Client: The target is a DUF393 domain-containing protein from an unclassified Cenarchaeum.

Target sequence: MQLPIMLYDDTCKMCHRFALVVDALSGSNLTIIGHYTPEGKRIRKQILDDTATDMFWVITKIGAYGGRAAIIPLIQSILTTKDGLGMKHDDAKCSNECNILLRSYSLVTHSRHIPFEVPRDSI

Starting minibinder: QEYVFGFFDDDGYVYVIIVDENRNLKEETLMTEEEFLEYLKELLEDEEDEDEAEEMFEFGKRNGIFIAQAKAAN

Backbone model:
Amino acid sequence: MQLPIMLYDDTCKMCHRFALVVDALSGSNLTIIGHYTPEGKRIRKQILDDTATDMFWVITKIGAYGGRAAIIPLIQSILTTKDGLGMKHDDAKCSNECNILLRSYSLVTHSRHIPFEVPRDSI
Amino acid sequence: QEYVFGFFDDDGYVYVIIVDENRNLKEETLMTEEEFLEYLKELLEDEEDEDEAEEMFEFGKRNGIFIAQAKAAN
Repeated sequence: MQLPIMLYDDTCKMCHRFALVVDALSGSNLTIIGHYTPEGKRIRKQILDDTATDMFWVITKIGAYGGRAAIIPLIQSILTTKDGLGMKHDDAKCSNECNILLRSYSLVTHSRHIPFEVPRDSI
Repeated sequence: QEYVFGFFDDDGYVYVIIVDENRNLKEETLMTEEEFLEYLKELLEDEEDEDEAEEMFEFGKRNGIFIAQAKAAN
């Protein structure tokens, strides 16, 4: 299973909508997996824990990021499609994107991070 | 086709970015949470969609991020 992976609550209507928009924006660069599918259960047993179903996750080569911690890796995954950003960037736009990420990353509730000791190429 | 990003902070504001399907920036604005909720209600202006707008808002507030598809203006 190829990284990055987004793991979402496939029993929640709004969560499913969010995942579909992410899939469209990323050009299917993320593998979208439901928490309660066979693959989602395997991922939770292998690298997360039993309480992981209360948030969405983005799983990268270096770790799993849940909830608010997943904002930065999620945006990076959307923006790093094969040709990079589709948006035209100057120094000012980069500054704005950095500020957005810093504000979002500072949120401490509903946020989990599980680092990998060794980078993974797949799950 | 346009996509709306909402990034929630701890001070009751939402930073809103609208991009097209090629990720070109179309609009960038800062709203209060109340303004953003009203914005979502306008996007979903059907009789049964008020609960959906509130669900979208609560999702974004909990997770810090909201992304949705919106119809592009012709």

Consultant: All structures and binding effects here are predictions from modelled interfaces, not measurements.

Client: What's the verdict on mutating binder arginine 62 to phenylalanine?

Consultant: Unfavourable, with much weaker predicted binding. In the second helix, Arg62 rests against target His110 and hydrogen-bonds through its backbone to target Arg68. The variant has no reliable placement, leaving the cause unclear. The starting design remains the reference.

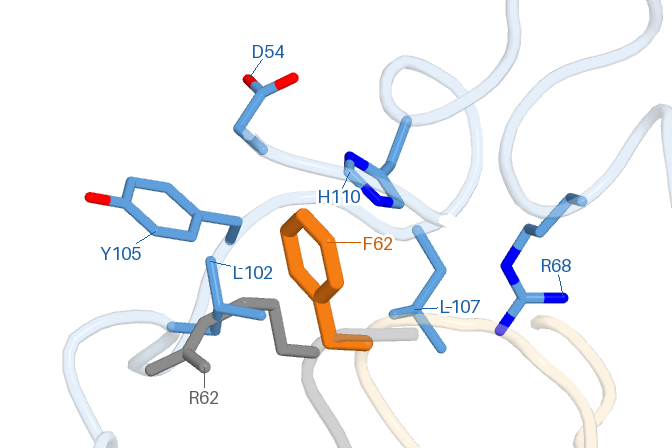
Arginine 62 (gray) to phenylalanine (orange), with target residues including Arg68 and His110 in blue. In every panel, a dashed line is a polar contact in that particular model; the discussion ignores those that don't recur across predictions.

Client: Identify the impact of isoleucine 17 to lysine, lysine 61 to tyrosine, arginine 62 to serine and glycine 64 to asparagine.

Consultant: Predicted binding strength decreases sharply, with no dependable complex. Binder Lys61 and Arg62 normally make backbone bonds to target Arg68, which the loop's Gly64 brushes; Ile17 makes no lasting contact. That helix end may be disturbed, but no mutation is isolated.

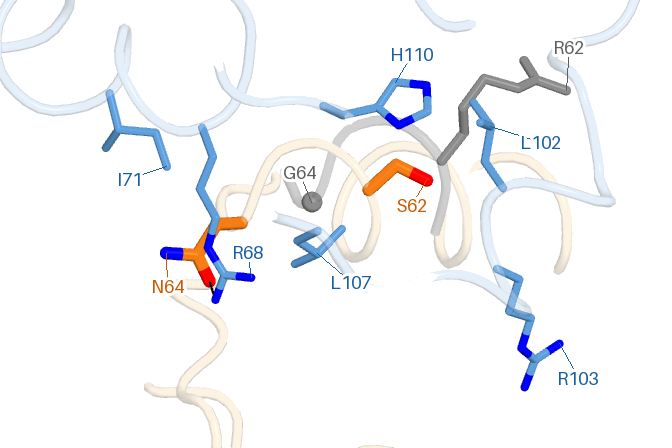
Arginine 62 to serine and glycine 64 to asparagine, with target Arg68, Ile71 and His110.

Client: Is the glutamine 69 to lysine variant a poorer binder than the reference?

Consultant: No, it is predicted to be about equivalent. Either side chain, on the fourth strand, only grazes target Val21. The reference stays.

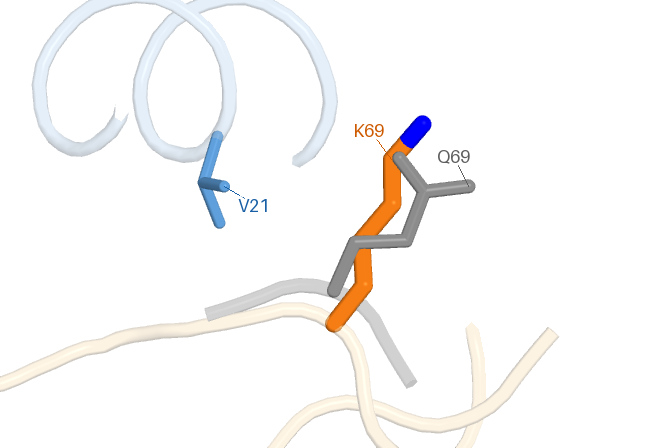
Glutamine 69 to lysine, with target Val21.

Client: Is phenylalanine 59 to glutamine a gain or a loss, in your view?

Consultant: Seemingly a large loss, as modelled. Phe59, in the second helix, nestles against target Met14, Cys15 and Phe18. Polar glutamine probably suits that hydrophobic patch poorly, and the design finds no convincing fit.

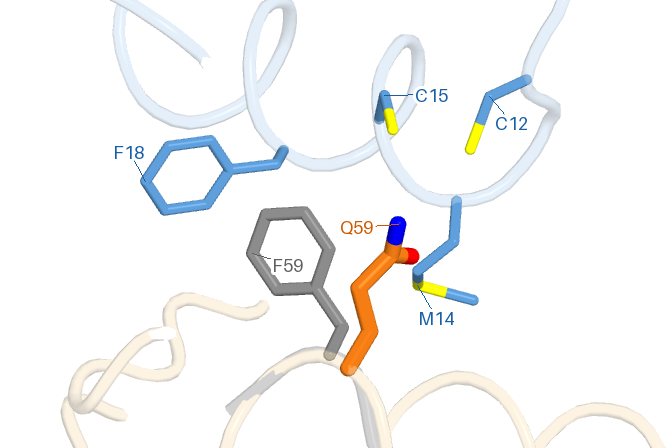
Phenylalanine 59 to glutamine, overlaid on the reference pose, with target Met14, Cys15 and Phe18.

Client: What's the verdict on arginine 62 to histidine?

Consultant: Unfavourable, with weaker predicted binding. Histidine still meets target His110, but the backbone bond to target Arg68 disappears, which may explain the decline.

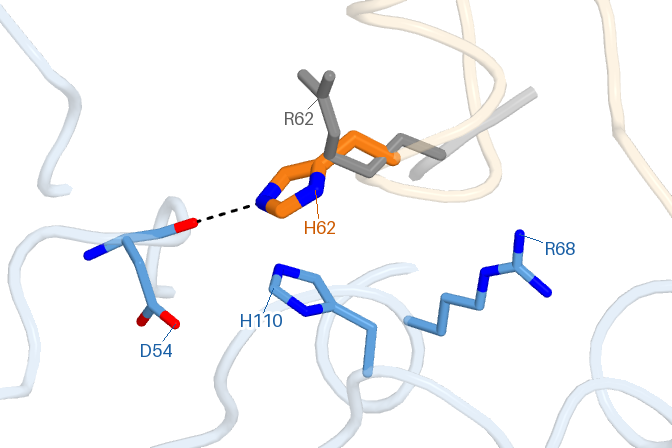
Arginine 62 to histidine, with target Asp54, Arg68 and His110.

Client: Identify the impact of phenylalanine 7 to isoleucine, valine 19 to tyrosine, asparagine 24 to threonine and isoleucine 67 to tyrosine.

Consultant: Computed binding strength decreases greatly, and placement becomes uncertain. On the reference's strands, Phe7 covers target Ile71 and Ile75, while Ile67 meets target Phe18 and Val21. The other positions make little or no contact, so disrupted hydrophobic packing is plausible.

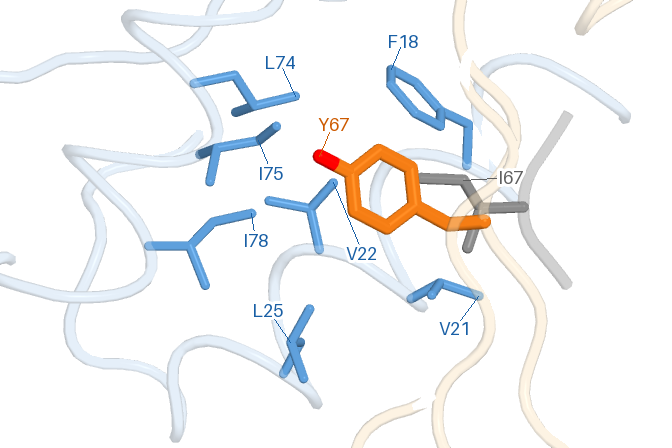
Isoleucine 67 to tyrosine, with target Phe18, Val21 and Leu25.

Client: Is a design with phenylalanine 8 to leucine, asparagine 22 to methionine, glutamate 28 to histidine and arginine 62 to tryptophan a poorer binder?

Consultant: Yes, far poorer in prediction, without a trustworthy arrangement. Of the original residues, only Arg62 steadily touches the target. Tryptophan may fit badly, or the others may unsettle the binder's fold.

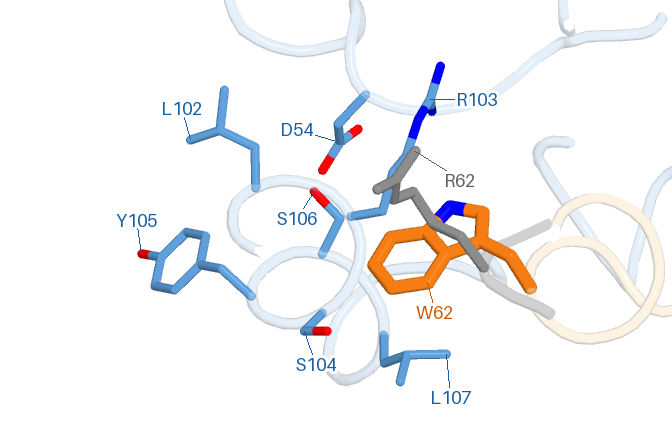
Arginine 62 to tryptophan, with target Asp54, Tyr105 and Leu107.

Client: Is phenylalanine 59 to isoleucine a gain or a loss?

Consultant: Seemingly a heavy loss, with no reliable predicted complex. Since glutamine and isoleucine both suffer, the patch around target Phe18 probably favours an aromatic ring's shape as well as its hydrophobicity.

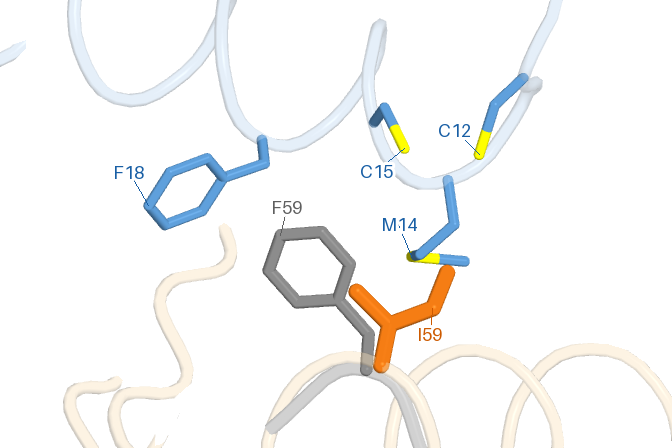
Phenylalanine 59 to isoleucine, overlaid on the reference pose, with target Met14, Cys15 and Phe18.

Client: What's the verdict on binder phenylalanine 5 to isoleucine, leucine 25 to lysine, arginine 62 to phenylalanine and glutamine 69 to lysine?

Consultant: Favourable: predicted binding improves, making this the reference. Phe62 retains target Arg68 and His110 and adds Ser106. Binder Arg23 gains target Leu79, and binder Glu55 gains target Met14. Yet Ile5, on the first strand, loses most of that position's packing, and the new lysines make little or no contact. Phe62 alone is harmful, so context evidently matters; the contacts don't show why.

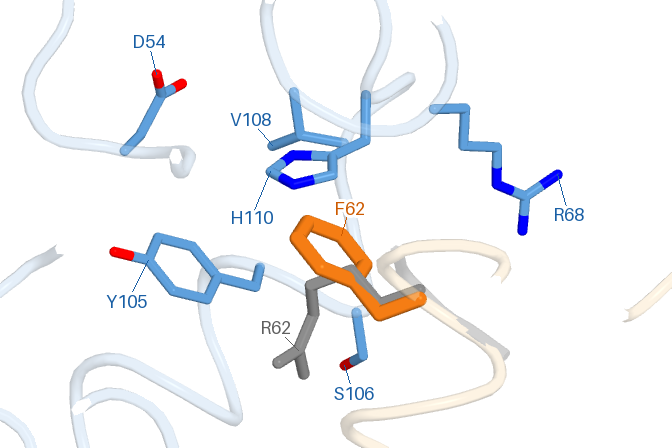
Arginine 62 to phenylalanine, the old binder overlaid on the new pose, with target Arg68, Ser106 and His110.

Client: Identify the impact of glutamate 48 to phenylalanine and phenylalanine 62 to valine.

Consultant: Predicted binding strength increases, and both carry forward. Loop position 48, previously without steady contact, now lies against target Arg17. Val62 keeps target Arg68 and His110 while trading Ser106 for Ile100, which binder Phe59 also reaches. The added packing may outweigh losses that include binder Glu52's salt bridge to target Arg17.

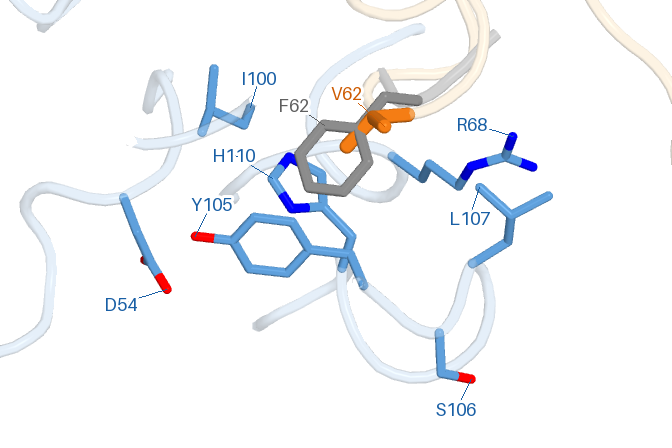
Phenylalanine 62 to valine, with target Arg68, Ile100 and His110.

Client: Is phenylalanine 7 to tryptophan with isoleucine 67 to arginine poorer than this reference?

Consultant: Yes, much poorer as computed, with no settled placement. Tryptophan may crowd target Ile71 and Ile75, while arginine would bring charge to the target's nonpolar Phe18 and Val21.

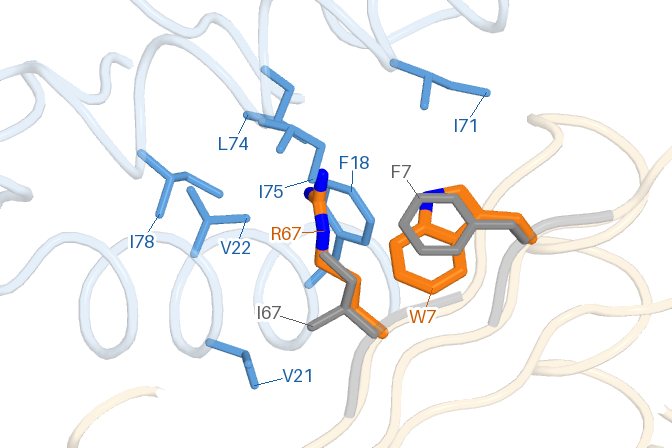
Isoleucine 67 to arginine and phenylalanine 7 to tryptophan, overlaid on the reference pose, with target Phe18, Val21, Ile71 and Ile75.

Client: Is phenylalanine 7 to isoleucine with lysine 61 to isoleucine a gain or a loss?

Consultant: Seemingly a large loss in predicted binding. The smaller Ile7 loses target Ile71 and only skims Ile75. Ile61 keeps its backbone bond to target Arg68 but loses Leu107, and binder Phe59 leaves target Ile100. Either mutation could be responsible.

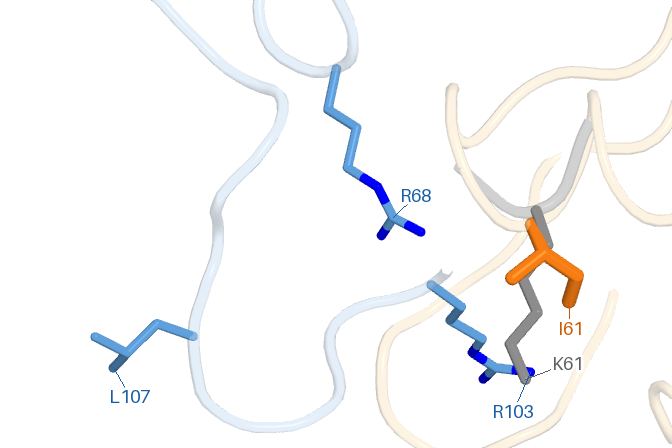
Lysine 61 to isoleucine, with target Arg68, Arg103 and Leu107.

Client: What's the verdict on phenylalanine 7 to isoleucine, arginine 23 to lysine, glutamate 45 to proline and alanine 68 to valine?

Consultant: Unfavourable, with weaker modelled binding. Ile7 holds target Ile75 but loses Ile71. In its loop, Lys23 adds contact with target Ser26 and Ile78 but lacks arginine's hydrogen bond to the target's Leu25 backbone. Pro45 and Val68 remain peripheral. The new packing apparently cannot cover the losses.

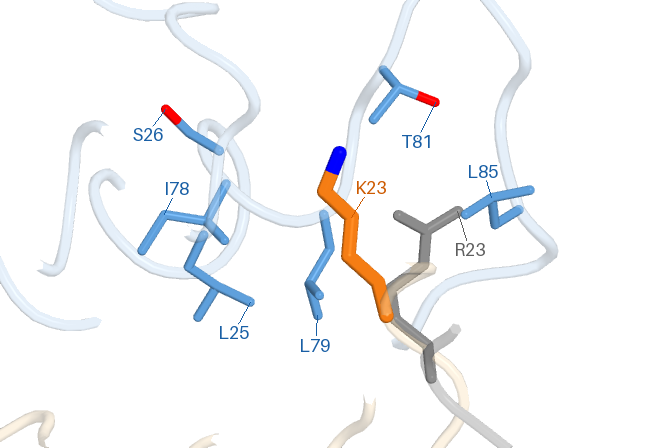
Arginine 23 to lysine, with target Leu25, Ser26, Ile78 and Leu79.

Client: Identify the impact of phenylalanine 7 to tyrosine, aspartate 20 to lysine, asparagine 63 to lysine and lysine 69 to glutamate.

Consultant: Expected binding strength decreases steeply, leaving no credible fit. In the reference's second helix, Asn63 touches target Phe56 and hydrogen-bonds to His110. Lysine may break that pairing, and Tyr7 would bring a hydroxyl to a nonpolar surface, though neither effect is isolated.

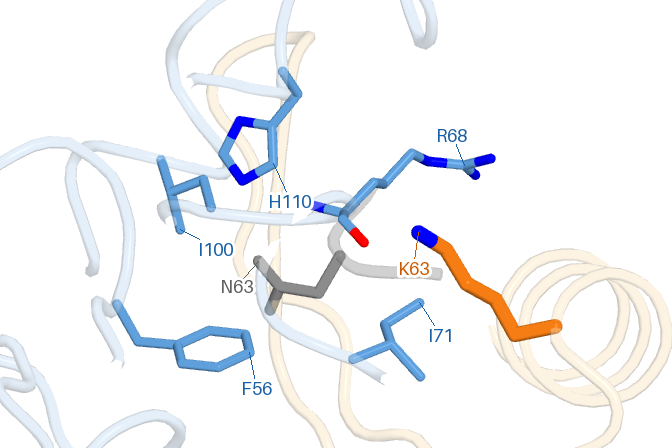
Asparagine 63 to lysine, overlaid on the reference pose, with target Phe56 and His110.

Client: Is a design with aspartate 20 to tryptophan, arginine 23 to valine, phenylalanine 48 to glutamate and lysine 61 to serine a poorer binder?

Consultant: Yes, far poorer by prediction, and its position is unresolved. It removes the Arg23, Phe48 and Lys61 side chains, which meet target Leu25, Arg17 and Leu107 respectively, so several supports may go together.

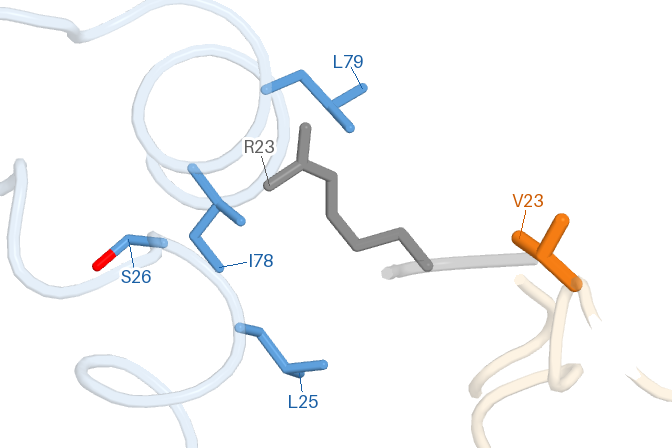
Arginine 23 to valine, overlaid on the reference pose, with target Leu25 and Leu79.

Client: Is aspartate 10 to asparagine a gain or a loss?

Consultant: Seemingly neither; a predicted wash. This loop residue's salt bridge to target Arg68 becomes a hydrogen bond, suggesting that a neutral polar partner suffices. The reference keeps Asp10.

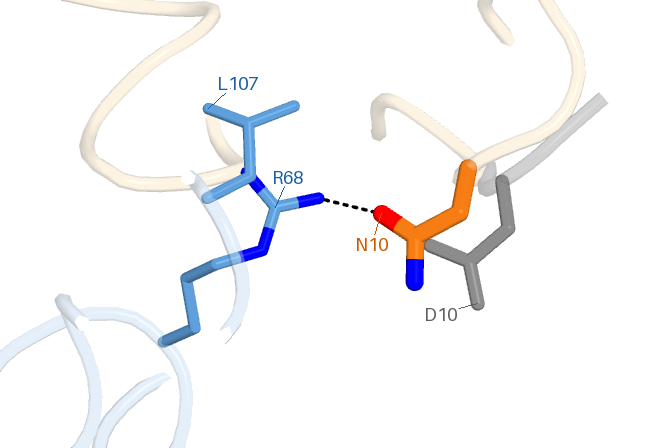
Aspartate 10 to asparagine, with target Arg68 and Leu107.

Client: What's the verdict on valine 19 to leucine?

Consultant: Favourable: predicted binding improves, and the mutation is kept. Either residue, on the second strand, only brushes target Leu25, so the benefit may be indirect. Binder Met56 gains target Arg17 and binder Lys69 settles against target Val21, although binder Arg23 loses target Leu79.

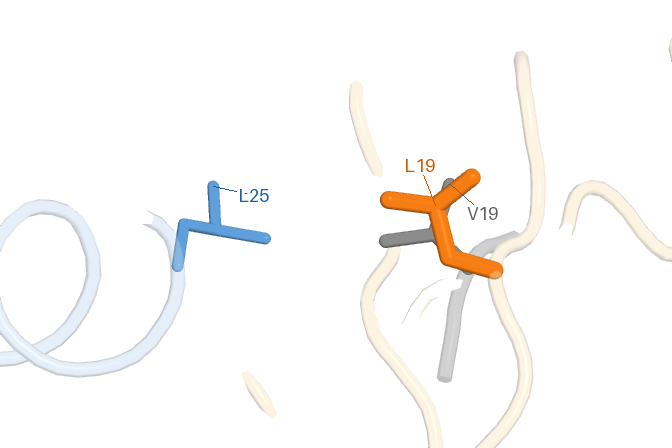
Valine 19 to leucine, with target Leu25.

Client: Which design is best overall?

Consultant: That last one, with a confidently modelled interface and far better predicted binding than the start. It carries Ile5, Leu19, Lys25, Phe48, Val62 and Lys69.

Final sequence: QEYVIGFFDDDGYVYVIILDENRNKKEETLMTEEEFLEYLKELLEDEFDEDEAEEMFEFGKVNGIFIAKAKAAN

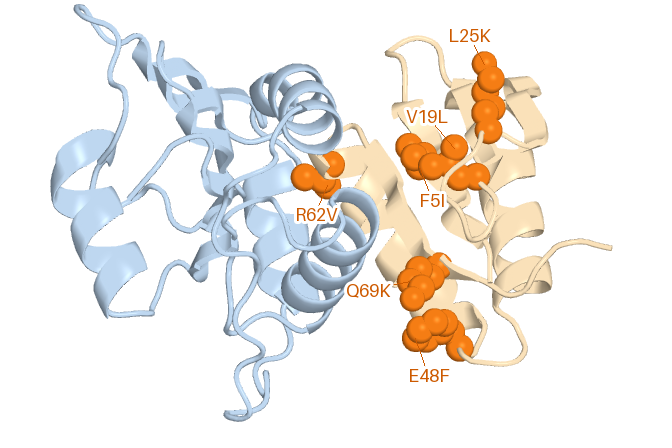
The final complex, target pale blue and binder pale orange, with side chains that differ from the start as orange spheres.

Client: What does this target want from a binder?

Consultant: The predictions favour a closely fitted hydrophobic centre: aromatic Phe59 against target Met14, Cys15 and Phe18, Phe7 against target Ile71 and Ile75, and aliphatic Ile65 and Ile67 around target Phe18. Binder Tyr3 covers target Val21 and Leu25. Only Phe59 among these is tested alone.

Around that centre, they favour hydrogen bonds from Arg23 to the target's Leu25 backbone and from Asn63 to target His110. Target Arg68 takes aspartate or asparagine at binder position 10, plus the binder backbone at 61 and 62. Leucine is preferred at 19, and Val62 together with Phe48, though position 62 depends on context.

They argue against giving up the ring at 59 and, less certainly because those mutations come in groups, against replacing Phe7, Arg23 or Asn63, or putting bulky polar or charged side chains at 67.